User: The surface to be covered is a patch of strands and loops, edged by a helix, on an archaeal CBS domain-containing protein.

Target: MRVKELMSADIVTVPSGATMKGAAGQMLHNGVGSVIVMNDGTPAGIITEMDALRVGYGTNRPFENVPVWKVMSRPLVTIEPSKTIQTAIGRMEKQGVKKLPVVSGFDLVGMLTMSDIVRNHGELLTEARNLESGHGSRDPDEWRGNDD

Starting minibinder: SELERLFAAAEREPNSEEVQLALFRALGDEGAIDEAGRQFQRVAENNARFFYHLMGLPQIWPLFSRVKERQRQ

Here is the predicted structure of the unmutated complex.
């Protein structure tokens, strides 16, 4: 399974000149936990809900007075759409991130999250179990338990 | 020849922020926008993490925007 098969193409962004008010507004309006900071079509950084909490807790400044470039996470950890999901998981784990902007050349083409991977992986395991159970198994407890 | 020295330094230390910013600044000052575009590509091919580190620095944004505008033409 490839990154391009699970990635979301509906990417919420803010321009590099935006403030945290704009970033938080985009997260709230679109129901997303992160936004990508863009400079002329190229991703420059990422801002998360946790970053917004750090700004609110750690400063006495209104969000409208906090530029996104002072807050955003750098370096941006990315992945190519042709890479495997296993490669993406490894990169997330190695770099300590839960989300990877998907880039082709310098262009942002999608977003991949650990939540999307987990959701799809669980669905595949459920489908496999359903197929086994539907065959009149002699062992009704034939679960492929993957709680480990 | 200033550019030559800066290119040589960037080859020796390809993942140095200070060295690459000095080179990009000089390329911008010289108006060498096509060469700046090639250097961005070389940096990205060498180390994508470092490339995106540079992309998060506001001082690089004006030059990168000039490169992108040139490529659209």
């Amino acid at each position: 399974m490839r990154v391009k098969e699970l990635m979301s193409a509906d990417i919420v962004t803010v321009p590099s000149g935006a403030t945290m008010k704009g970033a938080a507004g985009q997260m709230l309006h679109n129901g997303v936990g992160s936004v990508i900071v863009m400079n002329d079509g190229t991703p420059a950084g990422i801002i998360t809900e946790m970053d917004a909490l750090r700004v609110g807790y750690g400063t006495n400044r209104p969000f409208e007075n906090v530029p996104v470039w002072k807050v955003m996470s750098r370096p941006l950890v990315t992945i190519e759409p042709s890479k495997t999901i296993q490669t993406a998981i490894g990169r997330m784990e190695k770099q300590g991130v839960k989300k990877l902007p998907v880039v082709s050349g310098f262009d942002l083409v999608g977003m991949l999250t650990m939540s999307d991977i987990v959701r799809n992986h669980g669905e595949l395991l459920t489908e496999a179990r359903n197929l086994e159970s539907g065959h009149g198994s002699r062992d009704p407890d034939e679960w492929r338990g993957n709680d480990d | 020849s200033e550019l030559e020295r800066l290119f040589a330094a960037a080859e020796r230390e390809p993942n140095s922020e200070e060295v690459q910013l000095a080179l990009f600044r000089a390329l911008g000052d010289e108006g060498a926008i096509d060469e700046a575009g090639r250097q961005f590509q070389r940096v990205a091919e060498n180390n994508a993490r470092f490339f995106y580190h540079l992309m998060g620095l506001p001082q690089i944004w004006p030059l990168f925007s000039r490169v992108k505008e040139r490529q659209r033409q």

Reply: Every structure and binding effect here is computed, not measured. The starting binder, our first lead, has no reliable placement on the target.

User: Assume R49→H/F51→L/L57→F/P58→I is introduced into the binder. Is binding predicted to drop?

Reply: Yes, it is predicted to drop. Neither design docks convincingly, so contacts cannot explain why.

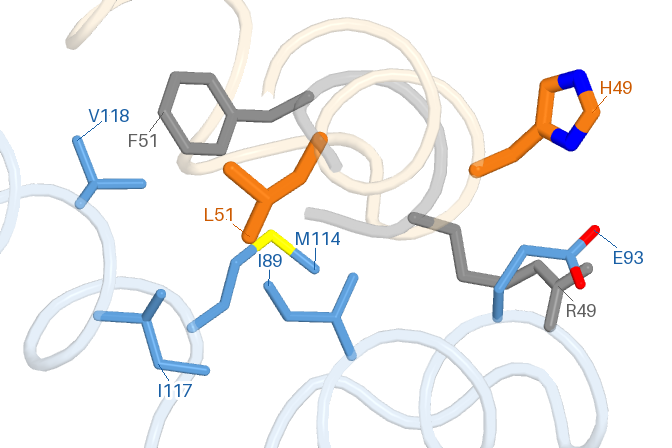
F51→L and R49→H near target I89, M114 and I117, old binder overlaid on the new pose, with old side chains gray, new ones orange and target residues blue. In every panel, a dashed line is a polar contact in that particular model; the text follows the consensus of the predictions, so the two can differ.

User: Following A44→L/K68→E, how does the binder compare with the start?

Reply: It is predicted to bind worse. These mutations in helices 3 and 5 leave the placement unresolved, and neither can be blamed individually.

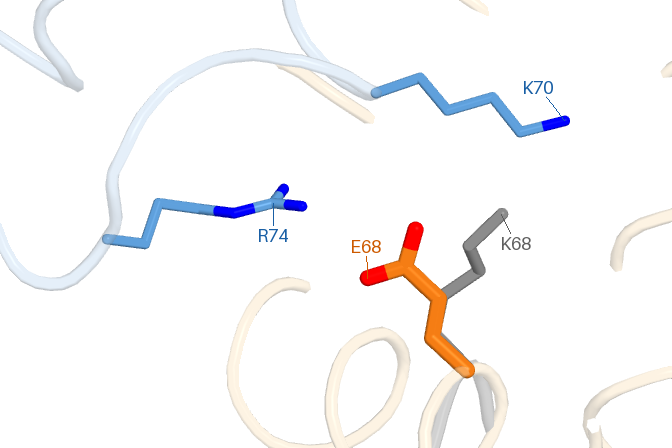
K68→E near target K70 and R74, old binder overlaid on the new pose.

User: Relative to the start, is K68→R tighter or looser?

Reply: Tighter, by prediction, and it becomes the current lead. The binder now settles into place, with R68 in helix 5 lying against target F106 and forming a salt bridge with D107. Lysine is also positive, so arginine's flat guanidinium group probably makes the difference.

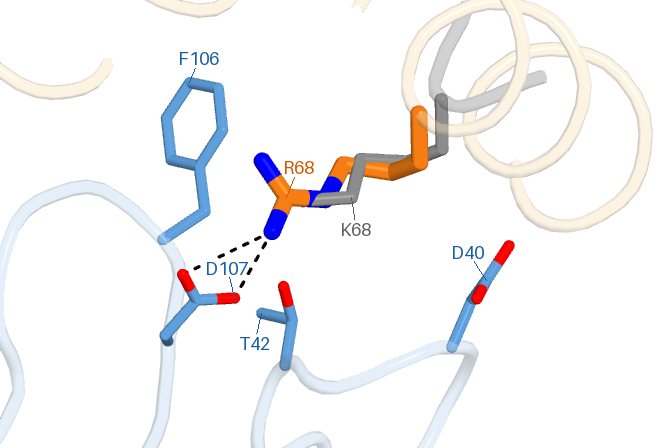
K68→R with target D40, T42, F106 and D107.

User: Is the binder worse than the current lead after F40→H/F51→M/Y52→F/R68→H?

Reply: Yes, predicted binding is far worse, and the placement dissolves. In the lead, F51 and R68 rest on target F106, F40 grazes it, and Y52 meets target T78 and V103. Losing the salt bridge may contribute, but no mutation is isolated.

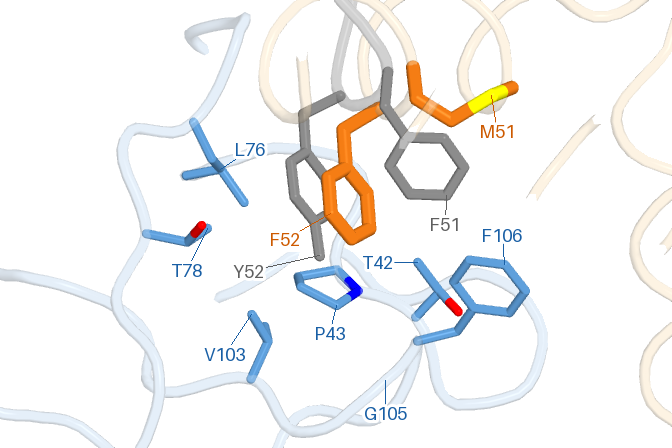
Y52→F and F51→M overlaid on the earlier pose, near target T78, V103 and F106.

User: Pick the word for binding with Q41→R: stronger or weaker?

Reply: Neither; the prediction is about equal, and the lead stays. Either side chain in helix 3 only skims target F106.

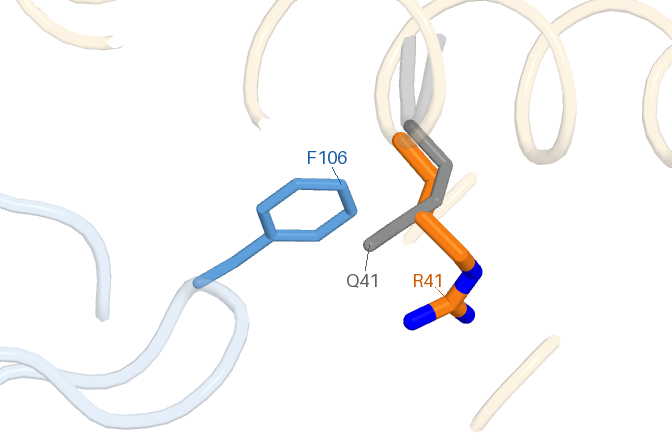
Q41→R beside target F106.

User: Suppose we introduce H53→L. Is binding predicted to drop?

Reply: No, it is predicted to rise, and L53 is carried forward. Histidine in helix 4 hardly reaches target R74 and P75, whereas leucine nestles against both. It plausibly suits the proline ring and arginine's nonpolar stem.

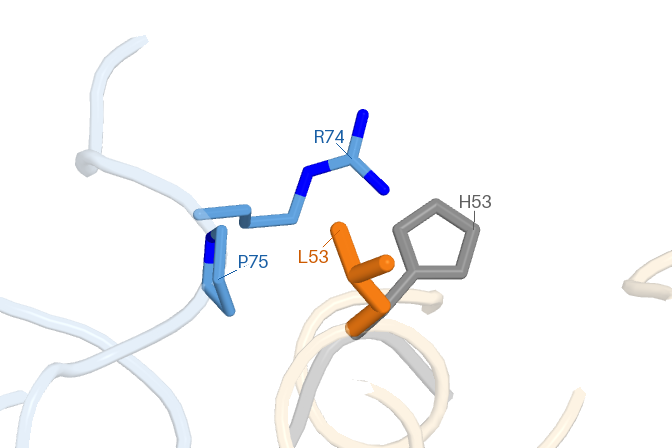
H53→L with target R74 and P75.

User: Following R49→E, how does binding compare?

Reply: It is predicted to be worse. This helix 4 position keeps its contact with target P75 but loses a hydrogen bond to Q95, while binder Y52 gains target P43. The reversed charge could matter more than the lost bond.

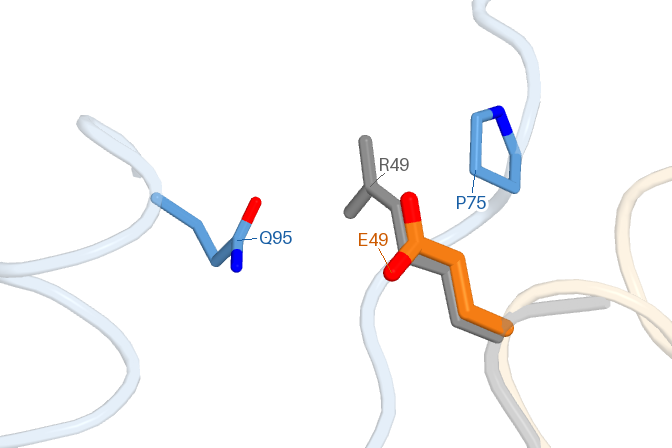
R49→E with target P75 and Q95.

User: Against the current lead, is P58→I tighter or looser?

Reply: Much looser in the prediction, with no dependable pose. The proline in helix 5 sits against target W69, and its compact ring may both fit the indole and shape the binder's backbone.

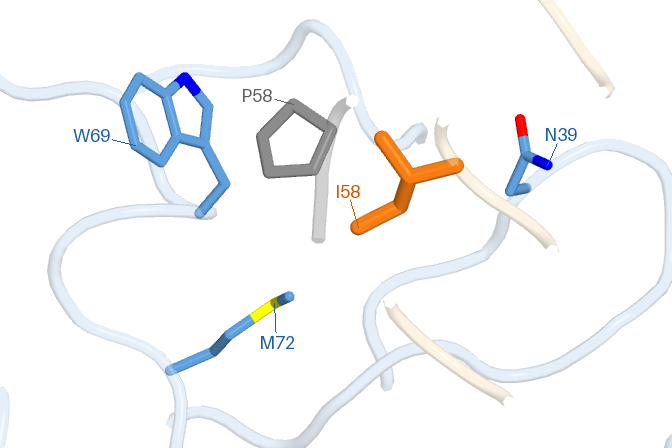
P58→I overlaid on the earlier pose, near target N39, W69 and M72.

User: Does F64→N make a worse binder?

Reply: Yes, far worse, as modelled. F64 in helix 5 covers target T42 and F106. Small, polar asparagine probably cannot replace that ring, and the docking becomes uncertain.

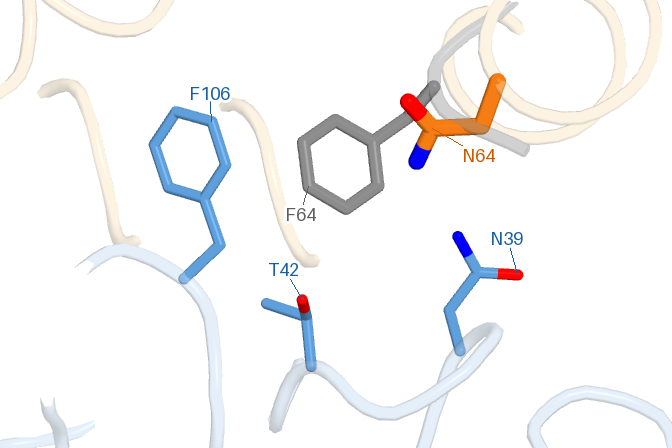
F64→N overlaid on the earlier pose, near target N39, T42 and F106.

User: Stronger or weaker with Q41→D/A44→I/Y52→V/S65→H?

Reply: Predicted binding is far weaker, with no settled placement. Three of the original residues only brush the target, but Y52 lies across target L76, T78 and V103. Shrinking it is the likeliest cause, though unproven.

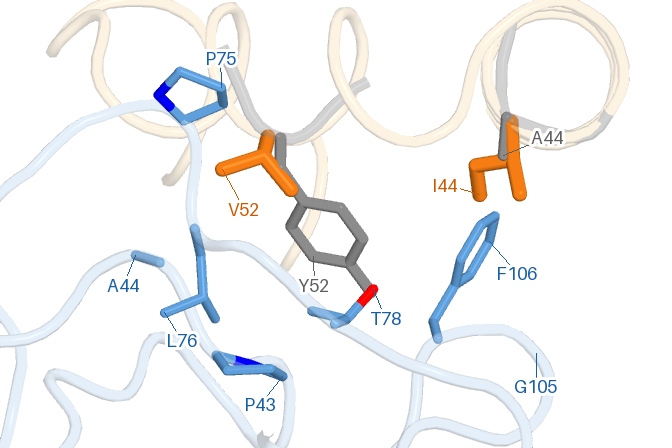
Y52→V and A44→I overlaid on the earlier pose, near target L76, T78 and F106.

User: Assume M55→Q is made. Is binding expected to fall?

Reply: Yes, it is expected to fall. Methionine in helix 4 lightly touches target N39, T42, P43 and A44, while glutamine presses on T42 alone. Partly burying a polar amide may be the cost.

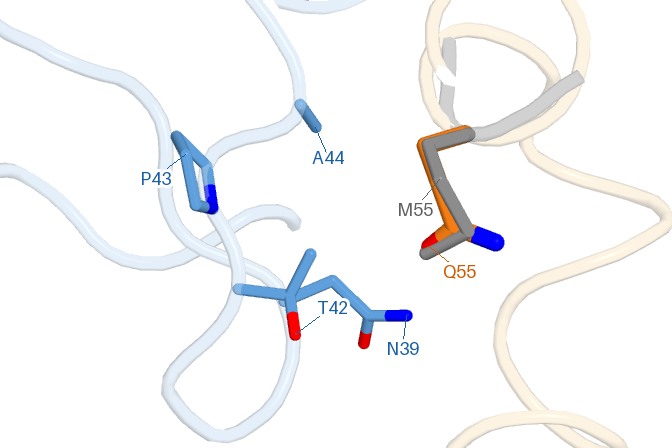
M55→Q with target N39, T42, P43 and A44.

User: After E69→R, how does the binder compare?

Reply: It is predicted to bind comparably, so E69 stays. In helix 5, arginine turns a marginal contact with target D40 into a salt bridge, and binder S65 also meets D40. These added contacts bring no evident benefit.

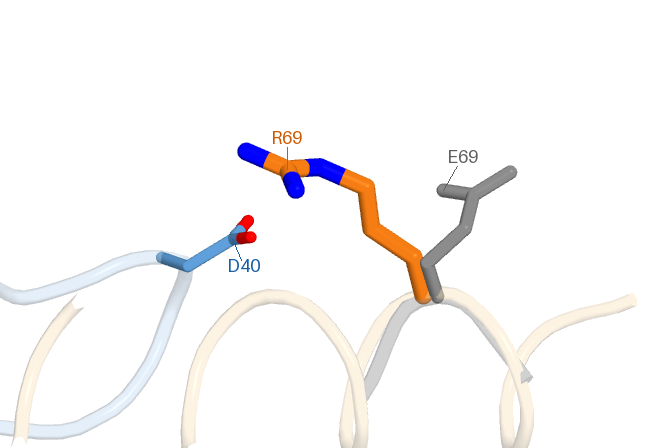
E69→R beside target D40.

User: Is the F51→L/R68→F variant tighter or looser than the current lead?

Reply: Far looser, by computation, and no longer reliably docked. Both original residues lean on target F106, and phenylalanine cannot reproduce the salt bridge to target D107. Either mutation could be responsible.

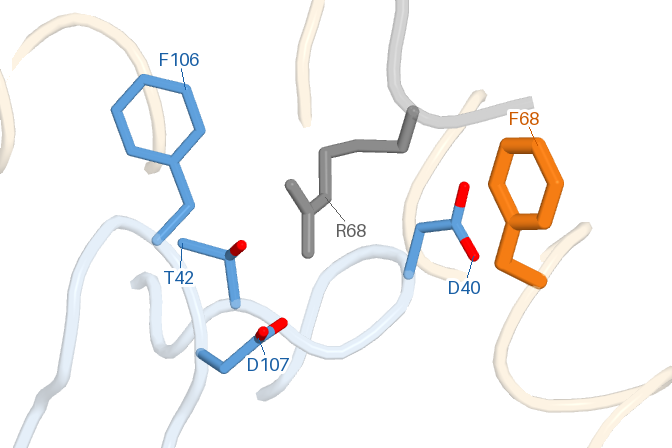
R68→F overlaid on the earlier pose, near target D40, F106 and D107.

User: Is the binder worse after L3→I/A44→L?

Reply: No, it is predicted to bind better, and both mutations join the lead. Alanine scarcely reaches target F106, while leucine fits against G105 and F106. Binder L53 also gains a backbone hydrogen bond to target R74. Position 3 in helix 1 has no lasting contact, so L44 is the likelier contributor. Its earlier pairing with K68→E may have masked a benefit.

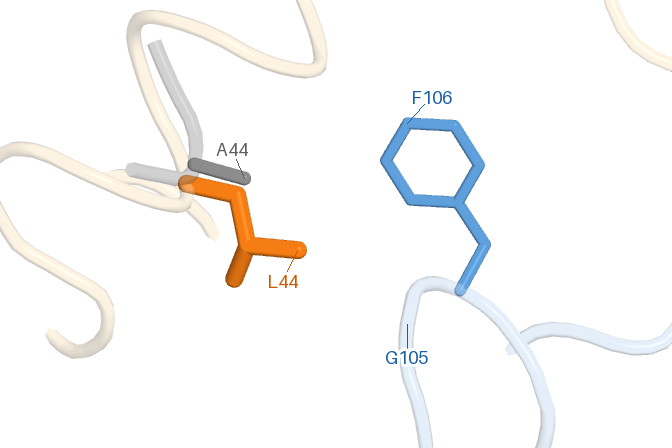
A44→L with target G105 and F106.

User: Which word fits Y52→L: stronger or weaker?

Reply: Much weaker, as predicted, with the pose in doubt. Leucine apparently cannot span target L76, T78 and V103 as the aromatic ring on helix 4 does, which also fits the valine variant.

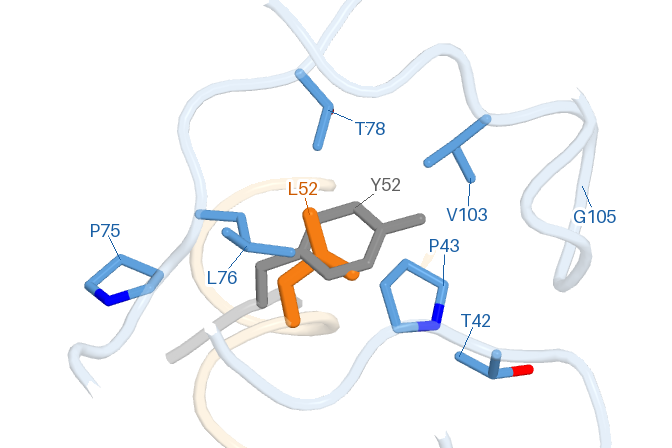
Y52→L near target L76, T78 and V103.

User: Suppose R49→K goes in. Is binding predicted to drop?

Reply: No, it is predicted to stay level, and R49 remains. Lysine keeps the contact with target P75 without bonding to Q95. That suggests the bond is dispensable and glutamate's problem is its charge.

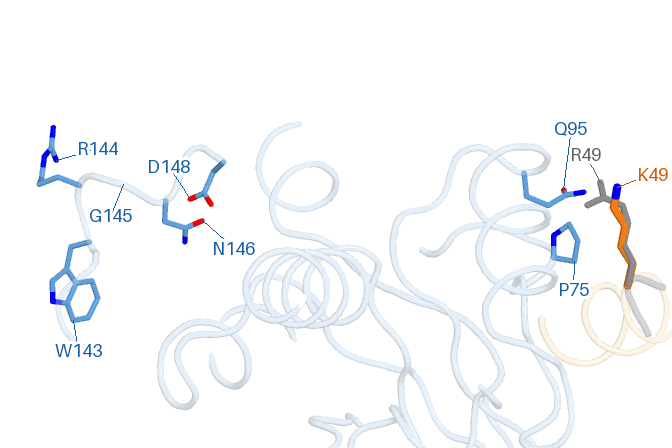
R49→K with target P75, Q95 and nearby C-terminal residues.

User: Following F50→M/Y52→F/Q59→E/F64→H, how does binding compare?

Reply: It is predicted to improve, and all four are kept. F52 retains tyrosine's partners and adds target P43. H64 gives up target F106 but stays against T42 and hydrogen-bonds to N39 and T42; unlike asparagine, it preserves a ring. Positions 50 and 59 make no stable contact before or after.

Elsewhere, binder F51 gains target T42, binder S65 and the W61 backbone bond to target N39, and R49 releases target Q95. No single mutation can take the credit.

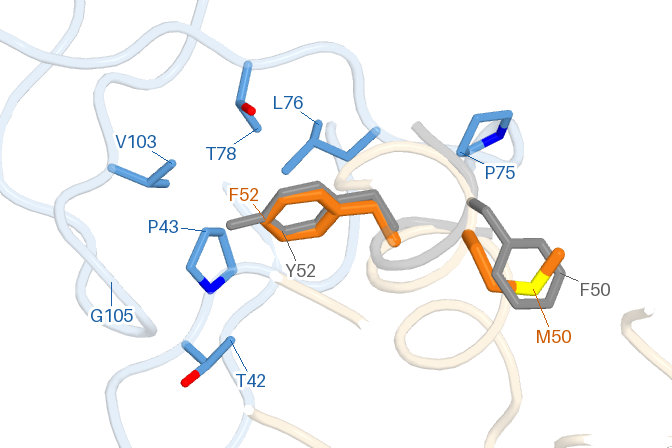
Y52→F and F50→M, with target P43, L76, T78 and V103.

User: Relative to the current lead, is L57→I tighter or looser?

Reply: Neither; modelled affinity is about the same, so L57 stays. This loop leucine rests on target R74 while isoleucine only grazes it, suggesting that close packing here matters little.

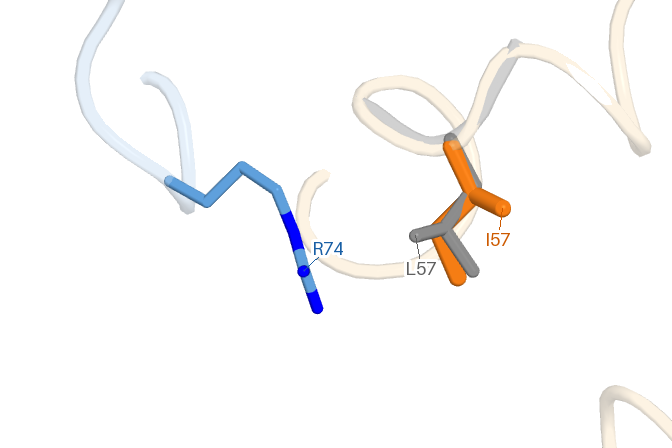
L57→I beside target R74.

User: Which design is best overall, and what does this target want?

Reply: The best carries L3→I/A44→L/F50→M/Y52→F/H53→L/Q59→E/F64→H/K68→R. It is predicted to bind far better than the start, with a well-defined interface.

Final sequence: SEIERLFAAAEREPNSEEVQLALFRALGDEGAIDEAGRQFQRVLENNARMFFLLMGLPEIWPLHSRVRERQRQ

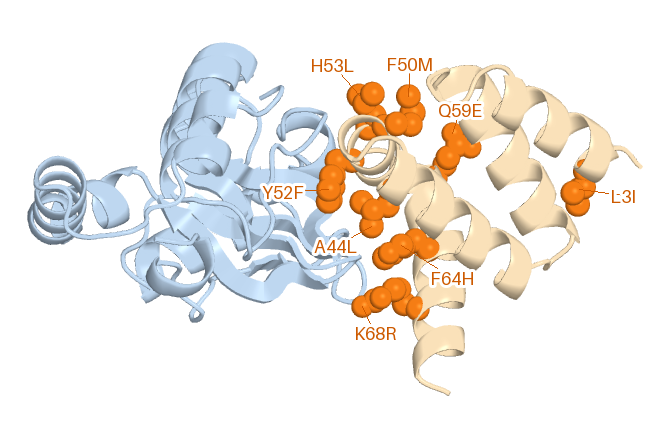
The final complex, target pale blue and binder pale orange, with side chains that differ from the start as orange spheres.

The predictions favor a nonpolar center on the binder: an aromatic ring at 52 over target L76, T78 and V103, leucine at 53 against target R74 and P75, and methionine at 55 on target T42. Binder F40, L44 and F51 gather around target F106, while P58 and W61 meet target W69.

Among polar contacts, they favor arginine at 68, reaching target D107 and F106. Position 64 appears to need a ring, with histidine also offering hydrogen bonds to target N39 and T42.

They argue against aliphatic residues at 52, glutamate at 49, glutamine at 55, isoleucine at 58 and asparagine at 64. An extra salt bridge from position 69 offers no predicted gain.